# Reading an antibody interface with a spider DUF7041 protein

The starting design is an antibody Fv, a pair of heavy and light variable domains, for which modelling finds no reliable placement on the target. That target is a DUF7041 domain-containing protein from Araneoidea, possibly a single domain of it. All structures and binding effects described here are computed, and none is measured.

Target sequence: MSEVGAVQIPVYNRSDPALWFIMCESTFKLAAPKPITESVTKFNYVVSHLPPEVASLVRDILMNPDATDPQNLCI

Starting design: VH: EVQLVQSGAEVKKPGESLKISCKGSGYDIFGDLTGWVRQMPGKGLEWMGIIIPVFSAKRYSPSFQGQVTISADKSITTAYLQWSSLKASDTAMYYCARFDLLIAFDYWGQGTLVTVSS VL: DIVMTQTPLSSPVTLGQPASISCRSSQSLLRSDGIDLLSWLQQRPGQPPRLLIYDASIRFSGVPDRFSGSGAGTDFTLKISRVEAEDVGVYYCMQNLQRPFTFGGGTKVEIK

Co-folded model of the target and the binder:
Amino acid sequence: MSEVGAVQIPVYNRSDPALWFIMCESTFKLAAPKPITESVTKFNYVVSHLPPEVASLVRDILMNPDATDPQNLCI
Amino acid sequence: EVQLVQSGAEVKKPGESLKISCKGSGYDIFGDLTGWVRQMPGKGLEWMGIIIPVFSAKRYSPSFQGQVTISADKSITTAYLQWSSLKASDTAMYYCARFDLLIAFDYWGQGTLVTVSS
Amino acid sequence: DIVMTQTPLSSPVTLGQPASISCRSSQSLLRSDGIDLLSWLQQRPGQPPRLLIYDASIRFSGVPDRFSGSGAGTDFTLKISRVEAEDVGVYYCMQNLQRPFTFGGGTKVEIK
Repeated sequence: MSEVGAVQIPVYNRSDPALWFIMCESTFKLAAPKPITESVTKFNYVVSHLPPEVASLVRDILMNPDATDPQNLCI
Repeated sequence: EVQLVQSGAEVKKPGESLKISCKGSGYDIFGDLTGWVRQMPGKGLEWMGIIIPVFSAKRYSPSFQGQVTISADKSITTAYLQWSSLKASDTAMYYCARFDLLIAFDYWGQGTLVTVSS
Repeated sequence: DIVMTQTPLSSPVTLGQPASISCRSSQSLLRSDGIDLLSWLQQRPGQPPRLLIYDASIRFSGVPDRFSGSGAGTDFTLKISRVEAEDVGVYYCMQNLQRPFTFGGGTKVEIK
């Protein structure tokens, strides 16, 4: 499957999350036609392949900005 | 091999500004966040806030809202904690820690002791 | 805010004997996927905190198997099966179910 950034994100493994992140990095380094190196691109791939319950903290931080800090605006 | 290295101890006077740093290395997967935790002398741990460096998106504990500024420079994988005007009650140890979305605060910096006295 | 209450405040133990630390939360720490978002941290004298247990019962990488976590909902326990001299320090529970993240008040483990 090469349609989405030419990467196949490993199956999420809740019992060993550290290994899953290591395998994601290997997948990014081995991506065709060239490695995925951009932090935002890596972030998007990782978060989109996490269960909704795990990703909810990211959504909470991004969608409910601190009213006193305008730099909290994102995406 | 994940490491967080904080800037060195600071001795300051009330009213002075301060910016301390936390540099991460040994990781590059984005989905990890950086948090700041205060430990007052002889006391427990208090969560101050958390930041997603790539977006500069942050949240403060209500107790610290308006008291400090959390920021990051994603190009050098560094997070910052900053005061515009220090008080004696800011005397404490300050830790940064990586928050892994699948784990929690898994790696901690060595701490930065901030002493504020006249 | 979720209040985290630890008992005892101090736990003097004889070397080689077990220690047990309790943490109670004011609300359930159970996330919708069935995972309790409770961590245990160790702070040795003069050192930063160190993660021992996450998700209530999962040992972090490099943590000796004499440390174990158990419990669910609002009641959690950290056990050290055989206390060693290096286990002296203060132990904290922490919840990351909702902001603000909150810690227990700490339990000091010391050799008597």

Binder residues carry the prefix H: or L: for the heavy or light chain, and unprefixed residues belong to the target. Numbering is sequential along each chain. Each step applies mutations chosen by a script to the incumbent, the best design so far.

## The first loop of each chain and the second heavy loop

Step 1. How does R to L at position L:31 alter the interaction with the target?

Result: The predicted interaction is diminished, and the starting design stays. This mutation trades a positive charge in CDR-L1 for a hydrophobic side chain. Neither design can be placed reliably, so contacts cannot explain the loss.

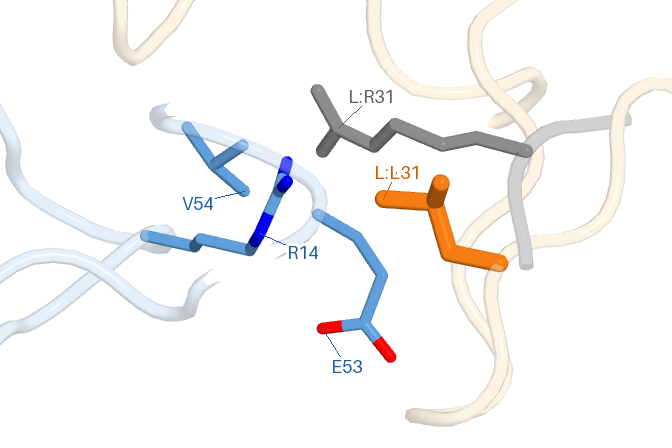
R to L at position L:31 near R14, E53 and V54, with the old side chain gray, the new one orange and target residues blue. Dashes in these pictures mark polar contacts in a single prediction; the text follows the consensus of the predictions, so the two can differ.

Step 2. Is the pairing of I to H at position H:29 with F to W at position H:30 affinity-enhancing, affinity-reducing or neutral?

Result: Affinity-enhancing in the prediction, and both CDR-H1 mutations are carried forward. The binder now has a defined position, with H:W30 against F21, F28, S39, K42, F43 and V46 and hydrogen-bonded to E25. Tryptophan's broad ring and NH donor plausibly suit this hydrophobic patch with an acidic edge. H:H29 makes no consistent contact, but its share of the gain is not separated out.

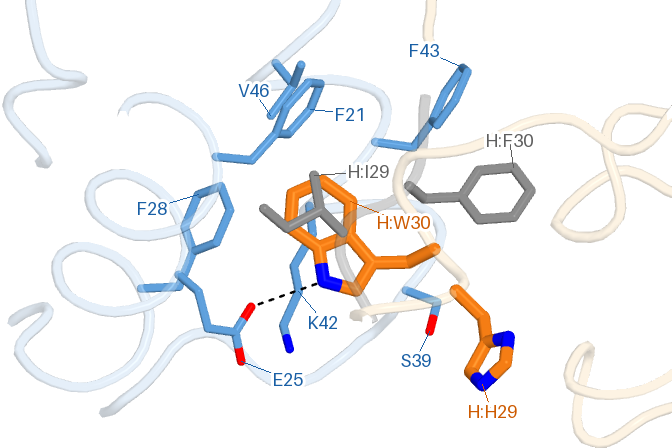
F to W at position H:30 and I to H at position H:29, with F21, E25, F28 and F43.

Step 3. If the binder carried F to K at position H:55 and R to Y at position L:31, would binding get stronger?

Result: No, it is predicted to weaken greatly, and the pair is dropped. In the incumbent, H:F55 in CDR-H2 touches V40, F43 and L62, while L:R31 rests on E53 and V54, near the similarly charged R14. The variant has no dependable placement, and this step alone cannot assign the blame.

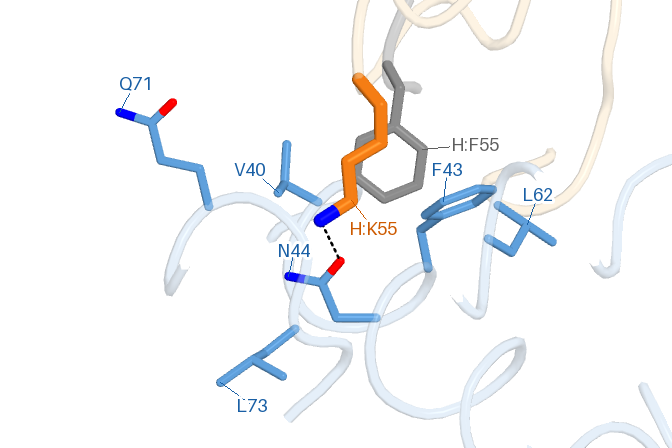
F to K at position H:55, with V40, F43, N44 and L62.

Step 4. Would D to N at position H:28 with I to D at position L:35 make the binder bind any differently from the incumbent?

Result: No, essentially no differently in the model, and neither is kept. H:N28 removes a negative charge beside E25, which it only grazes. L:D35 replaces packing against R14 with a salt bridge, but L:D33 loses its own bridge to R14, so the changes may cancel.

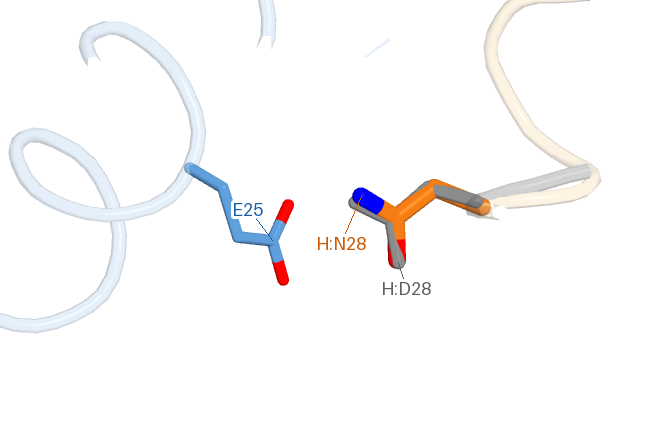
D to N at position H:28, with E25.

Step 5. With G to A at position H:31, would the binder hold the target more firmly?

Result: No, the computed hold is about as firm as before, and glycine stays. H:G31 in CDR-H1 only brushes F21 and F43, whereas alanine settles against F21. Elsewhere, R14 loses both its salt bridge with L:D33 and its unfavorable closeness to L:R31, suggesting an even trade.

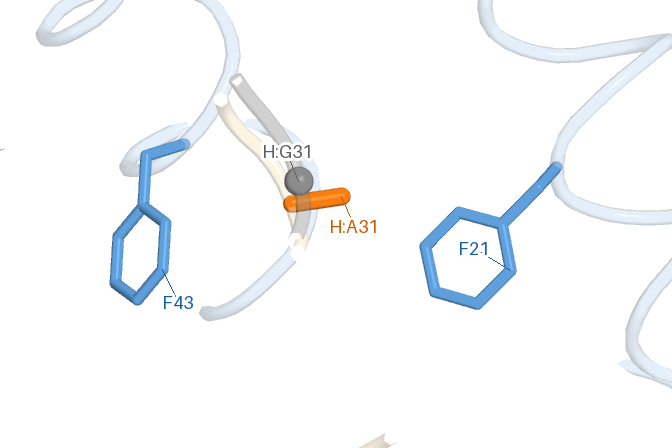
G to A at position H:31, with F21 and F43.

Step 6. Should F to K at position H:55, on its own, count as a downgrade?

Result: No, it is a predicted upgrade and joins the incumbent. Lysine gives up V40 but still lies along F43 and L62, and it adds a hydrogen bond to N44. A long carbon chain with a polar tip appears to suit this mixed surface. Again L:D33 loses its bridge to R14, and L:R31 is no longer near that charge. The loss in step 3 now points to L:Y31, alone or in combination with the lysine.

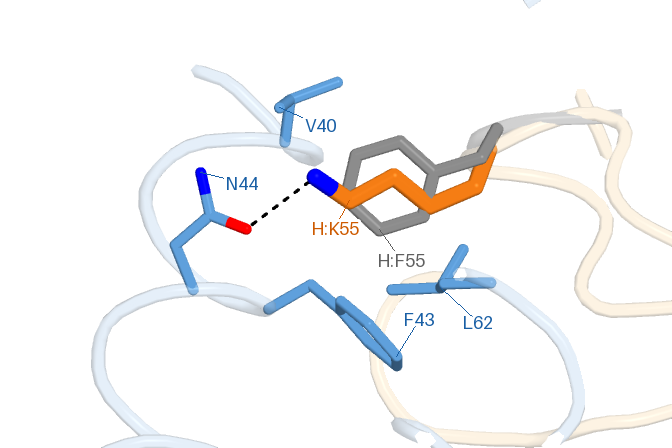
F to K at position H:55, beside V40, F43, N44 and L62.

Step 7. How do W to F at position H:30 and K to E at position H:55 alter the interaction?

Result: The modelled interaction is diminished, and the incumbent stands. Both new residues preserve most of the packing, but the hydrogen bonds to E25 and N44 disappear. A new salt bridge from H:D28 to K42 and contact between L:R31 and V54 apparently fail to compensate. One or both hydrogen bonds probably matter.

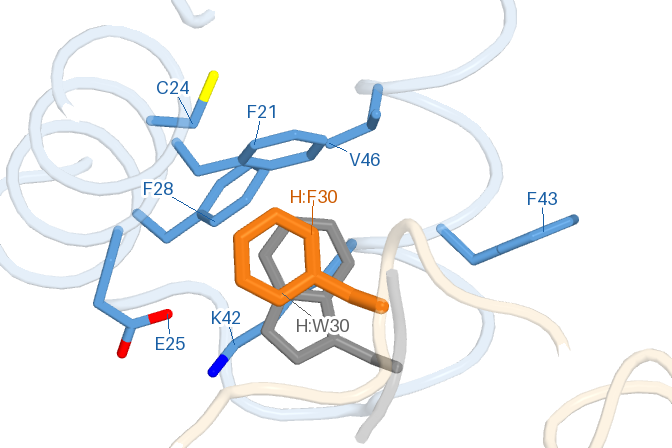
W to F at position H:30, with F21, C24, E25, F28 and F43.

## The third heavy loop and the surrounding loops

Step 8. Is L to W at position H:102 affinity-enhancing, affinity-reducing or neutral?

Result: Affinity-reducing by prediction, so leucine stays. H:L102 in CDR-H3 nestles among Y12, P17, W20 and F21, and with tryptophan the complex is no longer modelled reliably. The larger ring may simply not fit, even among aromatic neighbors.

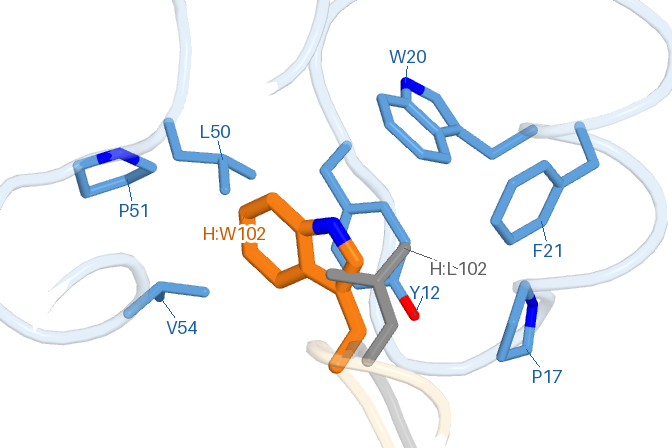
L to W at position H:102, with Y12, P17, W20 and F21.

Step 9. If the binder carried L to P at position H:33 and S to G at position L:32, would binding get stronger?

Result: No, it is expected to weaken sharply, and both are discarded. H:L33 only skims L57 and I61, as L:S32 does E53, yet the variant's placement becomes uncertain. Such light contacts explain little. Proline restricts a backbone and glycine loosens it, so either could disturb its loop.

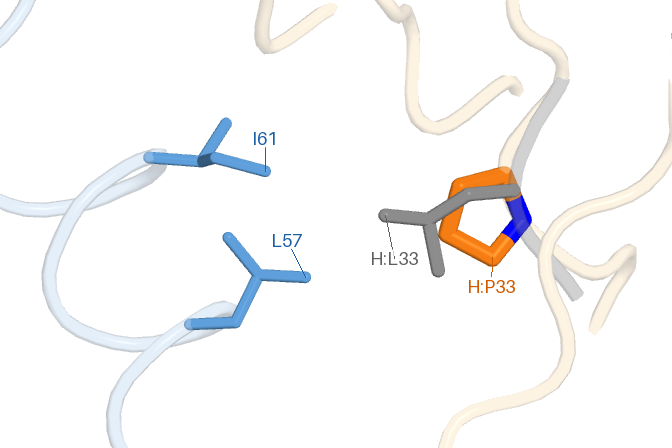
L to P at position H:33, laid onto the earlier design's pose, with L57 and I61.

Step 10. Would W to L at position H:30 with D to Q at position L:55 change how the binder binds?

Result: Yes, it is predicted to bind far more weakly, and neither is kept. Leucine lacks tryptophan's broad ring and its donor for E25, while neutral glutamine cannot reproduce the salt bridge from L:D55 in CDR-L2 to R14. Either loss could matter, and the variant yields no trustworthy structure.

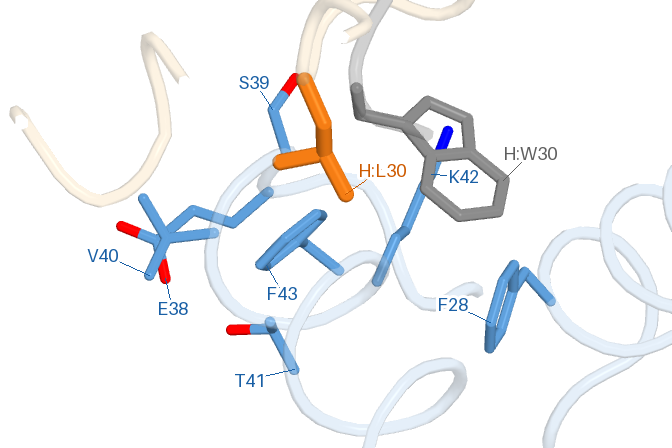
W to L at position H:30, laid onto the earlier design's pose, with F28, S39, K42 and F43.

Step 11. Given K to T at position H:58 and D to M at position H:100, would the binder hold on more firmly?

Result: Yes, more firmly in the model, and both enter the incumbent. H:D100 hardly reaches F21, whereas methionine lies against both P17 and F21, plausibly a better match for these nonpolar rings. H:T58 gives up a hydrogen bond to Q71 and just brushes D66. Elsewhere, H:R59 meets D66, H:L102 meets V54, and L:R99 hydrogen-bonds to the N64 backbone. The credit belongs to the pair.

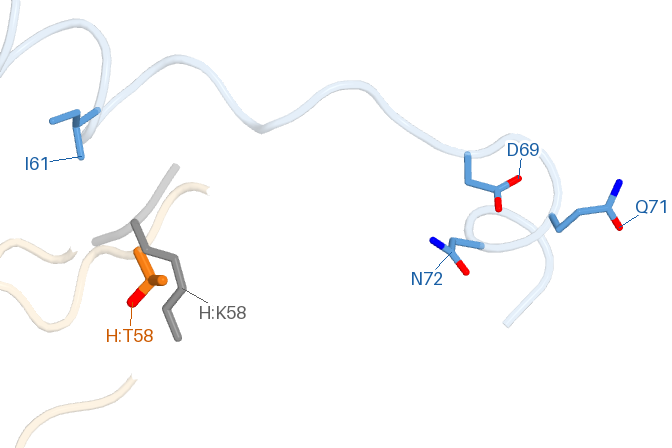
K to T at position H:58, with I61, D69, Q71 and N72.

## The loops facing target residues E53 to N72

Step 12. Should R to F at position L:99 be considered a downgrade?

Result: No, it is computed as essentially a lateral move and is not adopted at this step. Arginine in CDR-L3 forms salt bridges with D60 and D66 and bonds to the N64 backbone, while phenylalanine leans on L57, D60 and I61. H:R59 picks up a bridge to D60 but loses its D66 contact and its bonds to the I61 and N64 backbone. The new contacts seem to balance those lost.

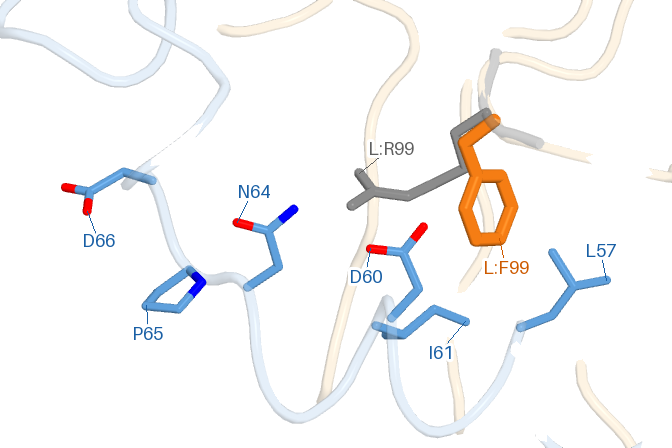
R to F at position L:99, with L57, D60, I61, N64 and D66.

Step 13. How does R to T at position L:31 alter the interaction?

Result: The predicted interaction is diminished, and the incumbent remains. Threonine keeps contact with E53 but loses V54, and the binder shifts. H:R59 bridges to D60, H:L101 reaches L50 and L:S32 bonds to E53. However, H:I52 and H:K55 both leave L62, and H:D28 leaves E25, so the cost may lie far from the mutation.

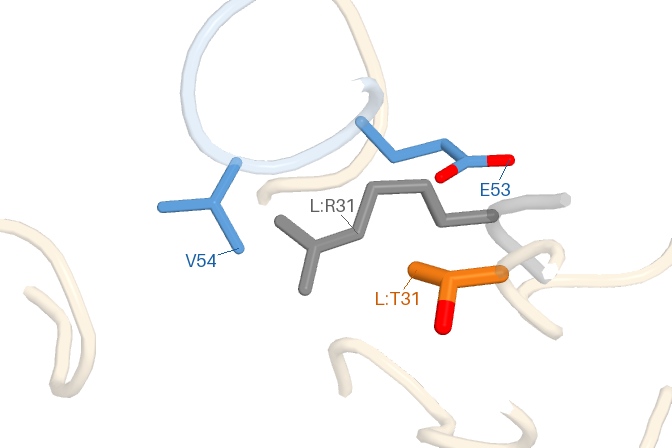
R to T at position L:31, with E53 and V54.

Step 14. Is D to A at position H:28 with R to F at position L:99 affinity-enhancing, affinity-reducing or neutral?

Result: Affinity-enhancing as modelled, and both are carried forward. L:F99 again swaps salt bridges for packing on L57, D60 and I61, while H:R59 loses its bonds to the target backbone and H:W30 leaves F21. Since L:F99 alone is neutral in step 12, H:A28 makes the difference in this setting. It scarcely touches E25 and probably relieves repulsion. The neutral pair in step 4 also removes that charge, however, so removal does not guarantee a gain.

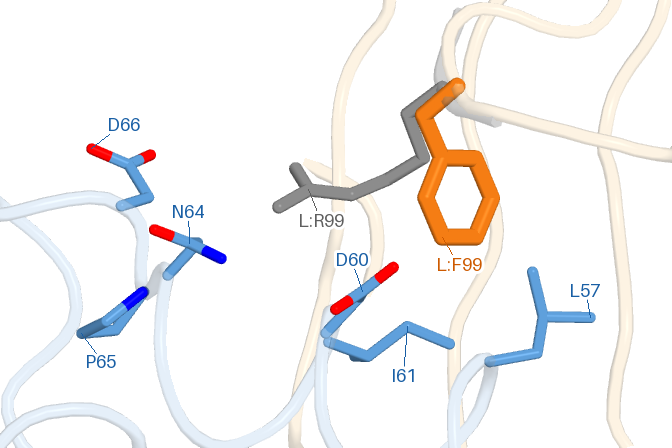
R to F at position L:99, beside L57, D60, I61, N64 and D66.

Step 15. If the binder carried L to D at position H:33, would binding get stronger?

Result: No, predicted binding falls steeply, and leucine stays. H:L33 makes only glancing contact with I61, yet the variant cannot be placed with confidence. Aspartate may put a charge in nonpolar surroundings, or leucine may support the loop's shape, which would also fit step 9.

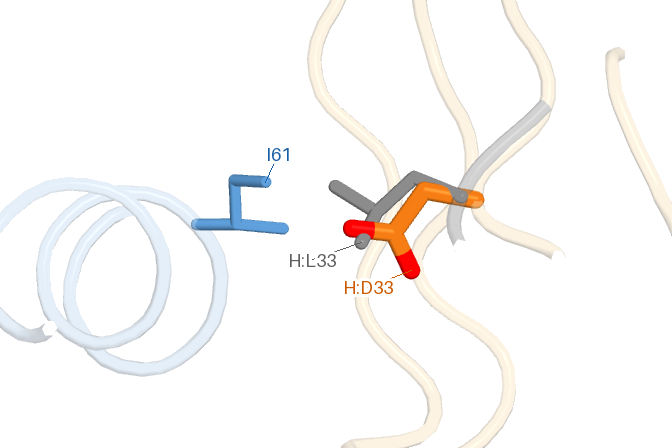
L to D at position H:33, laid onto the earlier design's pose, with I61.

Step 16. Would S to N at position H:56 with A to Y at position H:57 make the binder bind any differently?

Result: Yes, more weakly by prediction, and both are dropped. The original CDR-H2 residues touch the target only lightly, as does H:N56. H:Y57 presses against I61, P65 and N72 and bonds to the I61 backbone, and H:W30 and H:L101 also gain contacts. Meanwhile H:R59 loses I61, H:Y60 loses D66 and H:M100 loses A18. These mixed changes do not clearly explain the decline.

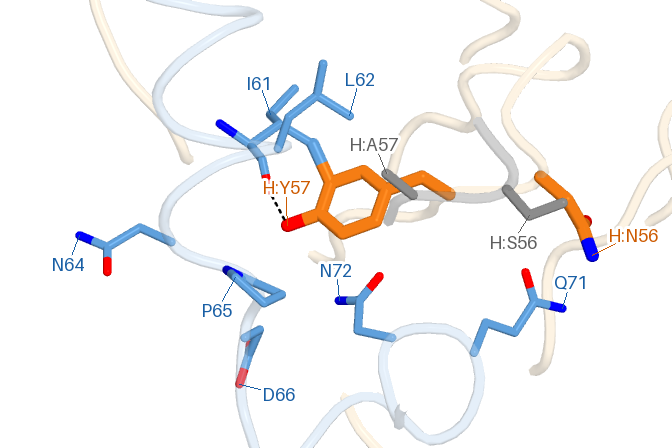
A to Y at position H:57 and S to N at position H:56, with I61, P65, Q71 and N72.

Step 17. With R to T at position L:31 on the present incumbent, would the binder hold on more firmly?

Result: Yes, the computed hold is firmer, and the mutation is kept. Both side chains touch E53. Elsewhere, H:R59 gains a salt bridge to D60 and H:L101 gains L50 and V54, while H:F99 leaves L57 and H:L102 leaves F21 and V54. Unlike in step 13, arginine has no V54 contact to lose, and the packing on L62 survives. The reversal suggests that threonine's value depends on H:A28, L:F99 or both.

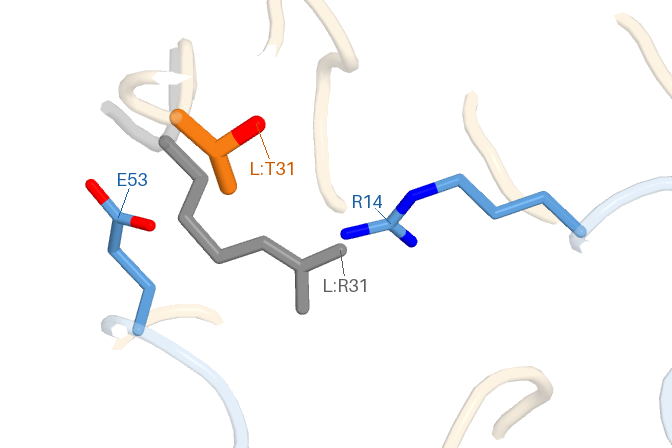
R to T at position L:31, with the old binder laid onto the new pose, near R14 and E53.

## The whole interface

The design from step 17 is the best overall, with a confidently modelled interface and far better predicted binding than the start. It carries H:A28, H:H29, H:W30, H:K55, H:T58, H:M100, L:T31 and L:F99.

Final design: VH: EVQLVQSGAEVKKPGESLKISCKGSGYAHWGDLTGWVRQMPGKGLEWMGIIIPVKSATRYSPSFQGQVTISADKSITTAYLQWSSLKASDTAMYYCARFMLLIAFDYWGQGTLVTVSS VL: DIVMTQTPLSSPVTLGQPASISCRSSQSLLTSDGIDLLSWLQQRPGQPPRLLIYDASIRFSGVPDRFSGSGAGTDFTLKISRVEAEDVGVYYCMQNLQFPFTFGGGTKVEIK

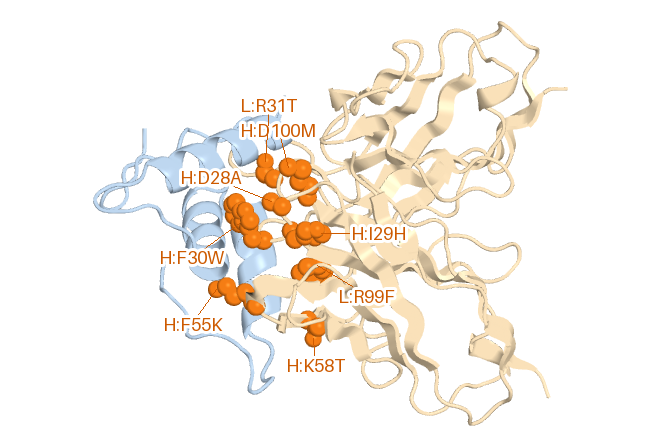
The final complex, with the target pale blue, the binder pale orange and side chains that differ from the start as orange spheres.

The predictions favor hydrophobic packing edged with matching polar groups. Around F43, they favor a large aromatic donor at H:30 that reaches E25, and a long side chain with a polar tip at H:55 that reaches N44. In CDR-H3, nonpolar H:M100, H:L101 and H:L102 together cover P17, W20, F21, L50 and V54. H:I50, H:I52, L:F99 and L:F101 meet the patch formed by L57, I61 and L62.

At the edges, the favored design sets acidic L:D33 and L:D55 against R14, basic H:R59 against D60, and a small neutral residue at H:28 near E25. The predictions argue against tryptophan at H:102, against aspartate and perhaps proline at H:33, and against the pairs that remove H:W30 or enlarge H:56 and H:57. They favor threonine at L:31 only in the later background, so a mutation is worth judging again when the rest of the interface changes.